# Minibinder mutants against a TerB family tellurite resistance protein

The target is a TerB family tellurite resistance protein from Rhodocyclales.

Target sequence: MRSYPDDSTEAVARVVSLAMLVDGGLDPAETALVARSGMIEQLGLSPDGFDRVVQDFCHDLLQCSAHWSAGRLSLSPEVVEQLLGEIHQPAQRVRLLRTMLEIVAADGRVTQAEAALLSHAMRRWGDDLEH

Starting binder (the first parent): SRRRRERRVSEETLRRFFEDLIRYVALFLEEFPERRERIRRRLREGEEDEDEFFDRFIYFALESAFAVLDGERDREEVMEELVEYVLRR

Folding the sequences together gives this model.
Amino acid sequence: MRSYPDDSTEAVARVVSLAMLVDGGLDPAETALVARSGMIEQLGLSPDGFDRVVQDFCHDLLQCSAHWSAGRLSLSPEVVEQLLGEIHQPAQRVRLLRTMLEIVAADGRVTQAEAALLSHAMRRWGDDLEH
Amino acid sequence: SRRRRERRVSEETLRRFFEDLIRYVALFLEEFPERRERIRRRLREGEEDEDEFFDRFIYFALESAFAVLDGERDREEVMEELVEYVLRR
Repeated sequence: MRSYPDDSTEAVARVVSLAMLVDGGLDPAETALVARSGMIEQLGLSPDGFDRVVQDFCHDLLQCSAHWSAGRLSLSPEVVEQLLGEIHQPAQRVRLLRTMLEIVAADGRVTQAEAALLSHAMRRWGDDLEH
Repeated sequence: SRRRRERRVSEETLRRFFEDLIRYVALFLEEFPERRERIRRRLREGEEDEDEFFDRFIYFALESAFAVLDGERDREEVMEELVEYVLRR
């Protein structure tokens, strides 16, 4: 799992990609849906830049994931912590939480893995605010 | 989609999610109290498009979190309403 500079557009785009992939596997149709929605532009990302980050994320997952059994992607807590730990700006964290909620609610249902991811993000970033 | 059909969220996980949302909102507003009125105003102005489940859920969850934090509503009562809202589809 490669590292991006803290608060970089790539680090932000990878968290968006995480929300898209958390329980659905590698689905290009969902990537296209997010690209059409305008969510990526609201975060300051180009469509080509986002597509590159998604491709690199999927590649990294294939290289380091021991959780591809049964055709499902399962992320280790260490990977989730790395991705969330790259985002420090409070304003960016709020924008990301909104974007993640938009992605996970897109089909009118929230899945177990999606709700767990959002809980993890709010707890991790909320712990930083207690200081 | 496949994601929607295979993995429904449990009540336990939804309760955890809402508790974490209320906690996050409270912590954020303690750090940035000047943003409280702006956020409340945007929520009160309502959604311009009512066709999206996402927009209704976000407004409902955030308004409920504010209502709990302001002491206007009981936390357990709001929690039960949010869980029922999501699980009814």

Every structure and binding effect on this page comes from computation, not from measurement.

## 1. F54A

The mutation sits in helix 3 of the binder, where F54 packs against L101, E102 and A105 of the target. Alanine cuts the aromatic ring back to a single methyl group.

Binding with F54A is predicted to improve. A54 keeps only the contact with A105, so the contacts don't explain the gain; they show only that a large ring isn't needed here. F54A carries forward into the new parent.

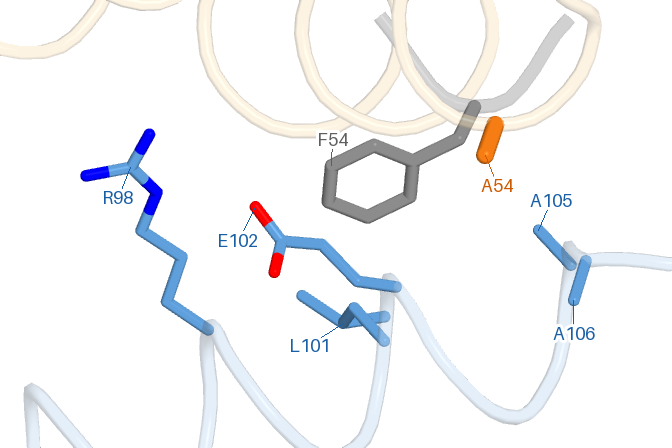
Close-up of F54A, with the old side chain in gray, the new one in orange and target residues R98, L101, E102, A105 and A106 in blue. Only one of the repeated predictions is pictured each time, with dashes for its possible hydrogen bonds; a bond that most other predictions lack is treated as absent in the text.

## 2. V9M

V9 lies in the binder's N-terminal loop. It pairs backbone to backbone with target V110, and its side chain packs against V110, T111 and Q112. Methionine is also hydrophobic, but longer and more flexible.

Now, when it comes to V9M, binding to the target is predicted to get much worse. M9 has only a marginal contact with Q112, and the pairing with V110 is gone. Neighboring R7 also loses its hydrogen bonds to D23 and Q112. A compact side chain probably suits this strand-like contact better than a long, flexible one. The parent stays as it was.

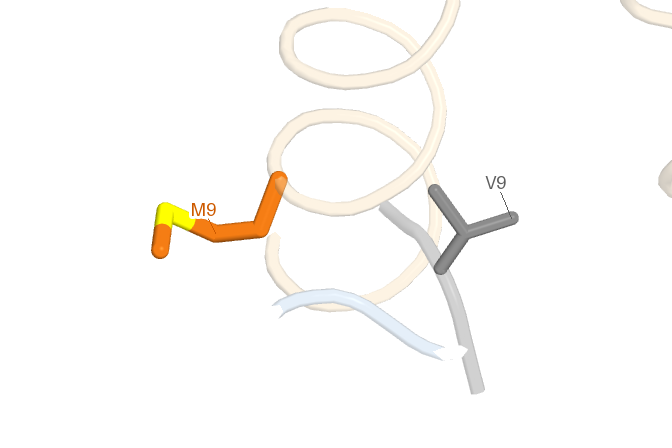
Close-up of V9M, with the old binder laid onto the new pose and no target residue close enough to be drawn.

## 3. R2H, S10H, D20A, R23Y

This mutant changes two loop residues and two in helix 1. In the parent, R2 packs on target D23 and forms salt bridges with E30 and E114. S10 hydrogen-bonds to Q112 through both backbone and side chain. D20 hydrogen-bonds to S119, packs on S119, M122 and R123, and forms a salt bridge with R123. R23 forms salt bridges with D127 and E130.

The four mutations together render the binder far less potent at binding the target, according to the prediction. The model gives no trustworthy placement for the mutant, so its new contacts can't be read. Losing charged partners on both sides of the interface is a likely cause, but the mutations aren't separated. The parent is unchanged.

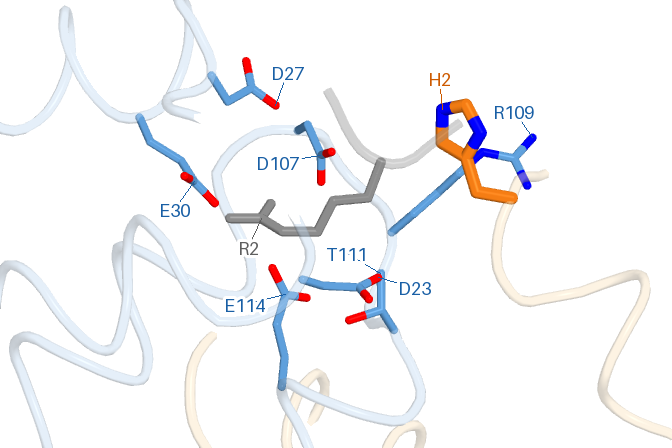
Close-up of R2H, with the mutant laid onto the parent's pose and target residues D23, D27, E30, D107, R109, T111 and E114 drawn.

## 4. R5D, R8M, D20Q

R5 and R8 are loop residues. R5 has no lasting contact with the target, while R8 sits near R109, a residue of the same charge. D20, in helix 1, makes the contacts with S119, M122 and R123 described above.

Computed for R5D, R8M and D20Q: much weaker binding to the target. Again the mutant has no reliable pose. Glutamine is polar but uncharged, so D20Q can't keep the salt bridge with R123; that may contribute, alongside the other two mutations. The parent stays.

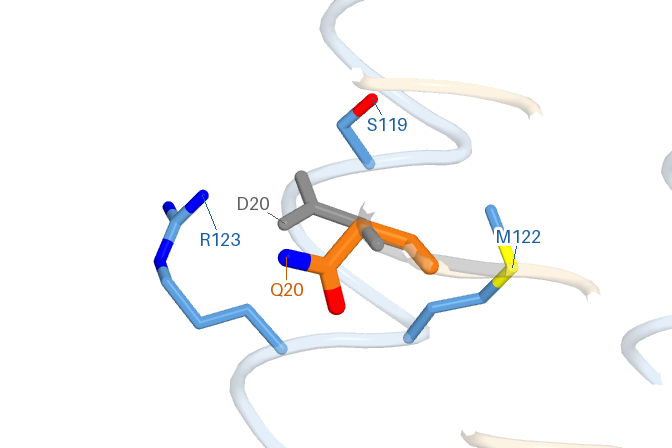
Close-up of D20Q, with target residues S119, M122 and R123 drawn.

## 5. R2Y, R7F, Y24F

R2 contacts D23, E30 and E114 as before. R7, also in the loop, forms a salt bridge with D23, hydrogen-bonds to its backbone, packs on D23, R72 and T111, and pairs backbone to backbone with Q112. It also lies near the like-charged R72. Y24, in helix 1, packs on L97, M122, W125, G126 and L129.

The predicted effect of R2Y, R7F and Y24F on binding, judged against the parent, is a large reduction. Y2 has no lasting contact, and F7 keeps only its pairing with Q112. F24 retains all of the tyrosine's packing and adds V94. R3 gains a salt bridge with D107, while V9 loses its pairing with V110. The lost charge pairing with the target's acidic residues is a plausible reason, though no single mutation can be blamed. The parent remains.

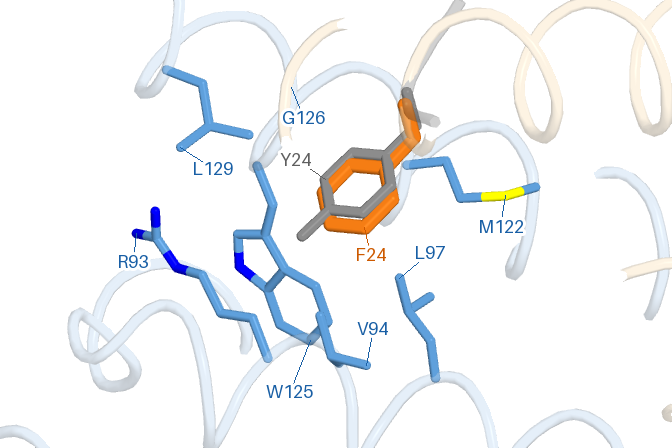
Close-up of Y24F, with target residues R93, V94, L97, M122, W125, G126 and L129 drawn.

## 6. R2M, R8Y, D20N

The same three regions come up again: R2 by D23, E30 and E114; R8 near R109; and D20 against S119, M122 and R123. Asparagine is close to aspartate in size but has no charge.

Should the binder carry R2M, R8Y and D20N, its affinity for the target is predicted to fall sharply. No dependable pose emerges. The loss of negative charge beside R123 is again a candidate reason, but R2M also removes a charge, and the mutations come as a set. The parent is kept.

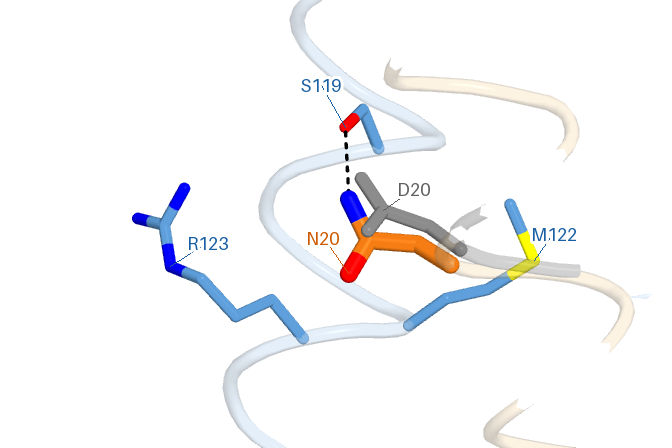
Close-up of D20N, with target residues S119, M122 and R123 drawn.

## 7. E6G, R8P, F28Y, E31R

Two mutations fall in the loop and two in helix 1. E6 has no lasting contact, and R8 sits near the like-charged R109. F28 packs on V94 and L129, and E31 packs on L129.

Binding with E6G, R8P, F28Y and E31R is predicted to improve. The backbone of G6 now hydrogen-bonds to D23 and R109, and P8 lightly touches V110, T111 and Q112. Y28 adds P90 to its packing, R31 stays on L129, and F53 gains R109. R7 loses its hydrogen bond to the D23 backbone. Removing the positive charge near R109 may help, although R8M and R8Y remove it too, in mutants that also change D20 and fare much worse. All four mutations enter the new parent.

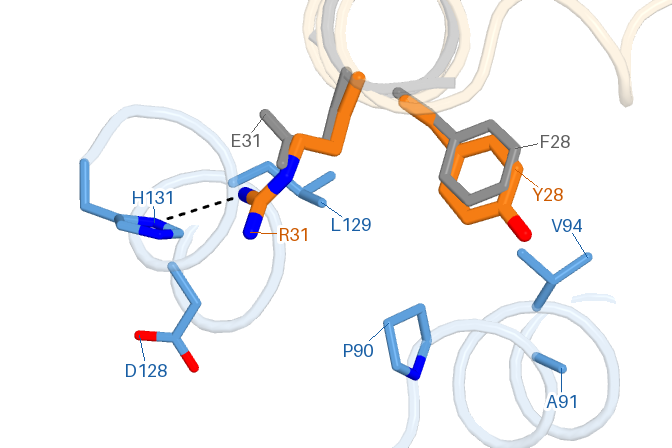
Close-up of F28Y and E31R, with target residues P90, A91, V94, D128, L129 and H131 drawn.

## 8. S10T

S10, at the end of the loop, hydrogen-bonds to target Q112 through its backbone and its side chain. Threonine keeps the hydroxyl and adds a methyl group.

Now, when it comes to S10T, binding to the target is predicted to stay where it was. T10 makes the same hydrogen bonds to Q112, probably because the hydroxyl is preserved. The parent doesn't change.

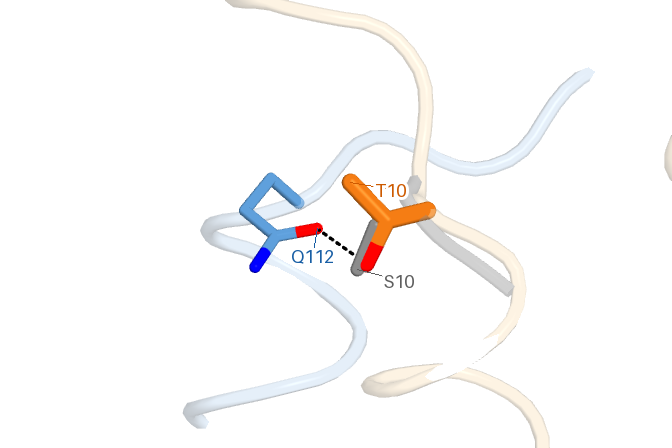
Close-up of S10T, with target residue Q112 drawn.

## 9. R2N, L21F, Y24G, F53S

In the current parent, R2 no longer has a lasting contact. L21, in helix 1, packs on M122. Y24 packs on L97, M122, W125, G126 and L129, and F53, in helix 3, packs on A105, G108, R109 and V110.

Together, these mutations render the binder much less potent at binding the target, by prediction. The model settles on no believable pose. Y24G and F53S both remove an aromatic ring from a mostly hydrophobic surface, which probably matters, though their shares can't be told apart. The parent stands.

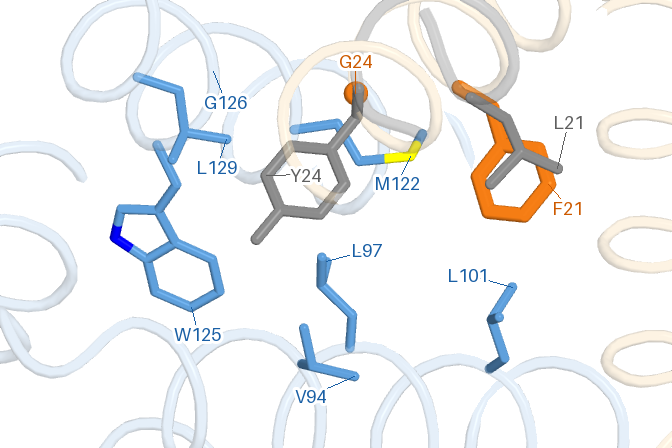
Close-up of Y24G and L21F, with the mutant laid onto the parent's pose and target residues V94, L97, L101, M122, W125, G126 and L129 drawn.

## 10. R3L, F17A, L62R

R3, in the loop, has no lasting contact. F17, in helix 1, packs on L101, L118 and M122, and its backbone hydrogen-bonds to S119. L62, in helix 3, only grazes L101.

Computed for R3L, F17A and L62R: much weaker binding to the target. A17 makes only slight contact with A115, S119 and M122, while L3 and R62 have no lasting partner. R5 gains a hydrogen bond to the R109 backbone and F57 packs on L101, but Y28 loses P90 and L129, and F53 loses G108. The missing phenyl ring of F17 is the likeliest cause, since it gives up the most hydrophobic contact, but it isn't tested alone. The parent is retained.

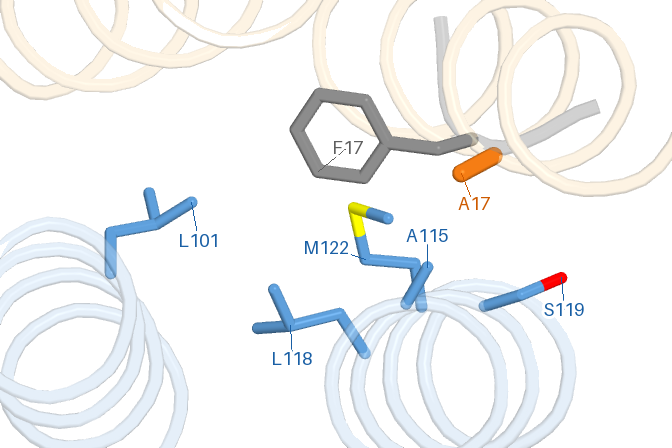
Close-up of F17A, with target residues L101, A115, L118, S119 and M122 drawn.

## 11. R16Q, L21F, R73K

R16 and L21 are in helix 1: R16 lightly touches S119 and R123, and L21 packs on M122. R73 is a loop residue with no lasting contact.

The predicted effect of R16Q, L21F and R73K on binding, judged against the parent, is neutral. Q16 and F21 keep the contacts of the residues they replace, and K73 still has none. G6 loses its backbone hydrogen bond to R109, and D55 comes near the like-charged E102. The steady result probably reflects how little changes at the mutated positions. The parent stays.

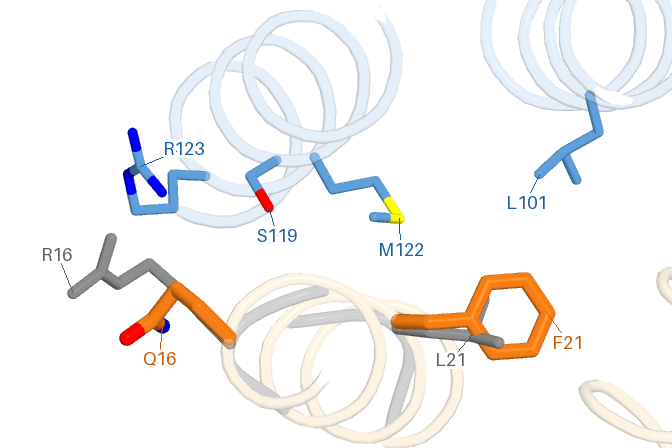
Close-up of L21F and R16Q, with target residues L101, S119, M122 and R123 drawn.

## 12. R7T, R16T, R42F

R7 now contacts the target only by backbone pairing with Q112. R16 lightly touches S119 and R123, and R42, in helix 2, grazes R98.

Should the binder carry R7T, R16T and R42F, its affinity for the target is predicted to hold steady. T7 keeps the pairing and also packs on Q112, and T16 touches the same residues as before. F42 packs on V94 and R98, with a backbone hydrogen bond to R98. G6 loses its bond to R109. Position 7 likely tolerates the change because its pairing runs through the backbone. The parent is unchanged.

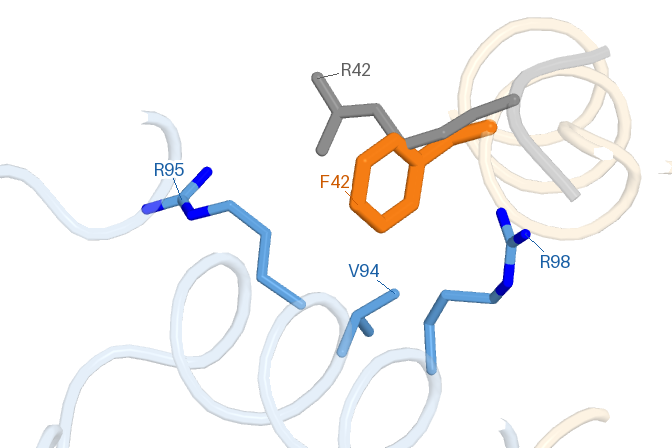
Close-up of R42F, with target residues V94, R95 and R98 drawn.

## 13. P8A, D20K, Y24R

P8 lightly touches V110, T111 and Q112 from the loop. In helix 1, D20 hydrogen-bonds to S119 and packs on S119, M122 and R123, while Y24 packs on L97, M122, W125, G126 and L129.

Binding with P8A, D20K and Y24R is predicted to worsen greatly. There is no pose to rely on. D20K places a positive charge where the parent faces R123, so repulsion is a reasonable suspect, with Y24R and P8A as possible contributors. The parent remains.

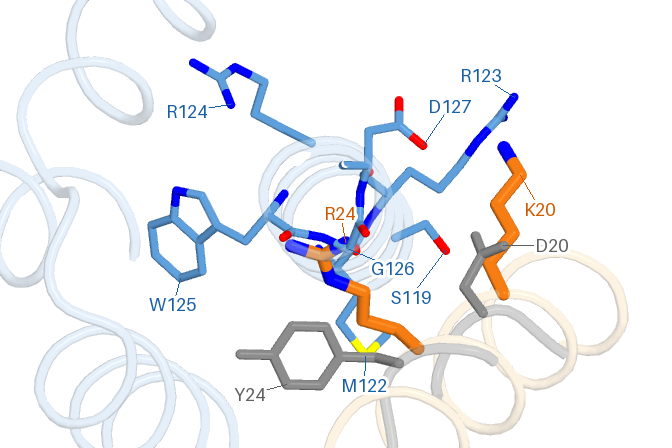
Close-up of Y24R and D20K, with the mutant laid onto the parent's pose and target residues S119, M122, R123, R124, W125, G126 and D127 drawn.

## 14. P8V, V9I, R23P, F57Q

P8 and V9 are neighbors in the loop: P8 touches V110, T111 and Q112 lightly, while V9 packs on all three and pairs with V110. R23, in helix 1, forms salt bridges with D127 and E130. F57, in helix 3, packs on A105 and V110.

Now, when it comes to P8V, V9I, R23P and F57Q, binding to the target is predicted to get much worse. The model offers no firm pose. R23P removes the positive charge that faces D127 and E130, a likely but unisolated factor. The parent is kept.

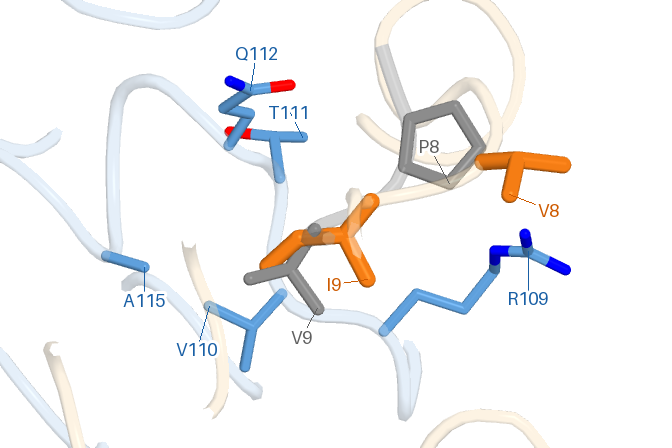
Close-up of V9I and P8V, with target residues R109, V110, T111, Q112 and A115 drawn.

## 15. R2W, R3H, R4M, R7Q

All four mutations are in the N-terminal loop. R2 and R3 have no lasting contact, R4 brushes D23 and G71, and R7 pairs with Q112 through its backbone.

Together, they render the binder neither more nor less potent at binding the target, as modelled. W2 still finds no partner, H3 packs on P28, M4 brushes A70, and Q7 keeps the pairing. In and beside helix 2, R42 and L43 now pack on V94, and the E45 backbone hydrogen-bonds to R98. The replaced side chains do little in the parent, which probably explains why losing them costs little. The parent stays.

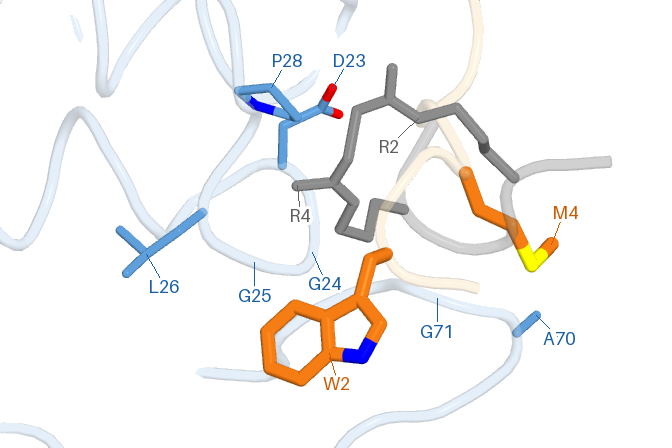
Close-up of R4M and R2W, with target residues D23, G24, G25, L26, P28, A70 and G71 drawn.

## 16. P8V, R23A, L43I, L62F

P8 lightly touches V110, T111 and Q112, and R23 forms salt bridges with D127 and E130. L43, in helix 2, grazes R98, and L62, in helix 3, grazes L101.

Computed for P8V, R23A, L43I and L62F: much weaker binding to the target. V8 still brushes V110 and Q112, but A23, I43 and F62 have no lasting contact. F32 gains L129 and F57 gains L101, while F53 loses V110 and D55 nears the like-charged E102. Losing the salt bridges of R23 is the clearest change and a likely reason, though it is not isolated. The parent is unchanged.

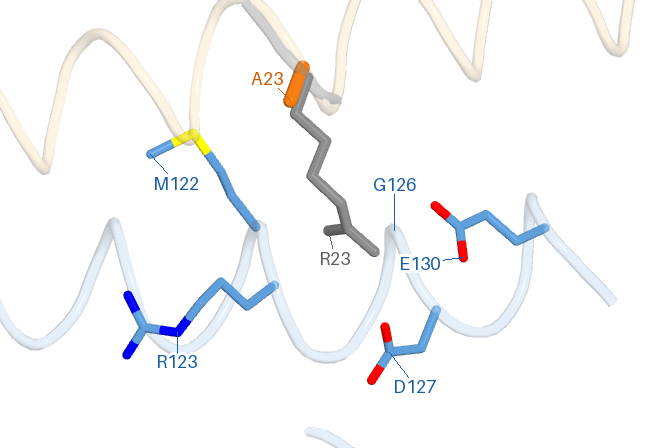
Close-up of R23A, with target residues M122, R123, G126, D127 and E130 drawn.

## 17. L21F

Here L21F stands alone. L21 packs on M122 from helix 1, and phenylalanine is a larger, aromatic alternative.

The predicted effect of L21F on binding, judged against the parent, is neutral. F21 packs on M122 just as leucine does, probably because both are large and hydrophobic. Elsewhere, G6 loses its hydrogen bond to R109 and F53 loses V110, while D55 and R89 come near like charges on E102 and R109. The parent stays.

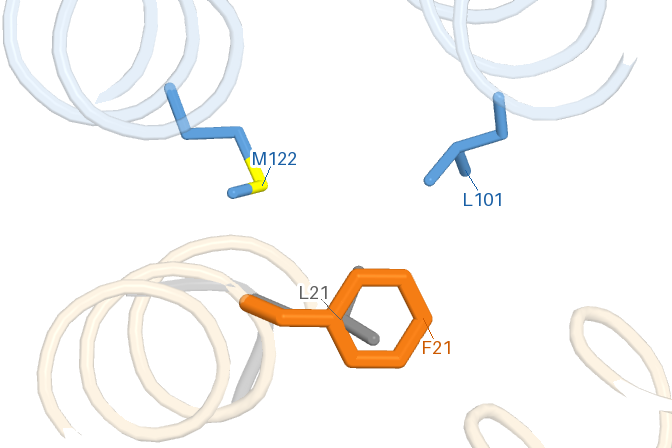
Close-up of L21F, with target residues L101 and M122 drawn.

## 18. R2H, T13H, L62I

R2 has no lasting contact. T13, in helix 1, hydrogen-bonds to Q112 and packs on Q112 and A115. L62 grazes L101 from helix 3.

Should the binder carry R2H, T13H and L62I, its affinity for the target is predicted to rise. H13 packs on Q112 alone, I62 still grazes L101, and H2 has no lasting contact. I39, R42 and L43 now pack on V94, but S10 loses its hydrogen bonds to Q112 and G6 loses its own to R109. With gains and losses mixed, the contacts don't settle the reason. All three mutations carry forward.

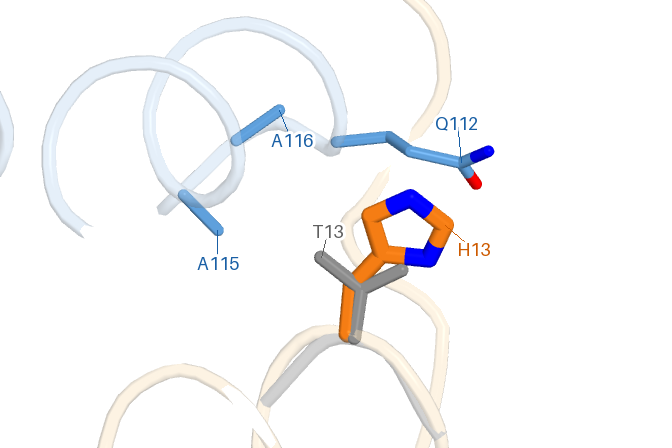
Close-up of T13H, with target residues Q112, A115 and A116 drawn.

## The best design

The last mutant is the overall best, and its predicted binding is far stronger than that of the starting binder. It carries R2H, E6G, R8P, T13H, F28Y, E31R, F54A and L62I.

Final binder: SHRRRGRPVSEEHLRRFFEDLIRYVALYLERFPERRERIRRRLREGEEDEDEFADRFIYFAIESAFAVLDGERDREEVMEELVEYVLRR

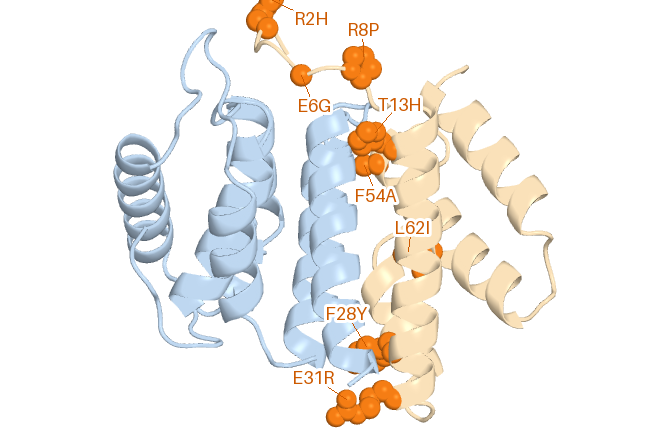
The whole final complex, with the target in pale blue, the binder in pale orange and the side chains that differ from the start shown as orange spheres.

## What this target wants from a binder

The predictions favor a helix 1 with a hydrophobic face and charges matched to the target. F17 and Y24 supply aromatic rings to the surface around L101, M122 and W125, and the mutants that shrink them to alanine or glycine fall sharply. Position 21 needs a large hydrophobic residue, and leucine and phenylalanine serve equally well. An acid at position 20 suits R123, and a base at position 23 suits D127 and E130. Every mutant that changes either one does much worse, but always with other mutations alongside.

In the loop, V9 is the firmest lesson: V9M fails in the predictions on its own. Positions 7 and 9 pair with Q112 and V110 through the backbone, so the side chain at 7 can vary in the later parent, while the one at 9 should stay compact. Serine and threonine are interchangeable at position 10.

In helix 3, F53 and F57 offer aromatic packing near A105 and V110, and mutants that make them polar do much worse, again in combination. Position 54 is better small.

The things to avoid are a long, flexible side chain at 9, a neutral or positive one at 20, the loss of positive charge at 23, and small or charged replacements for the helix 1 aromatics. Added contacts alone are a poor guide: R42F gains several without any predicted benefit, and F54A loses some yet improves.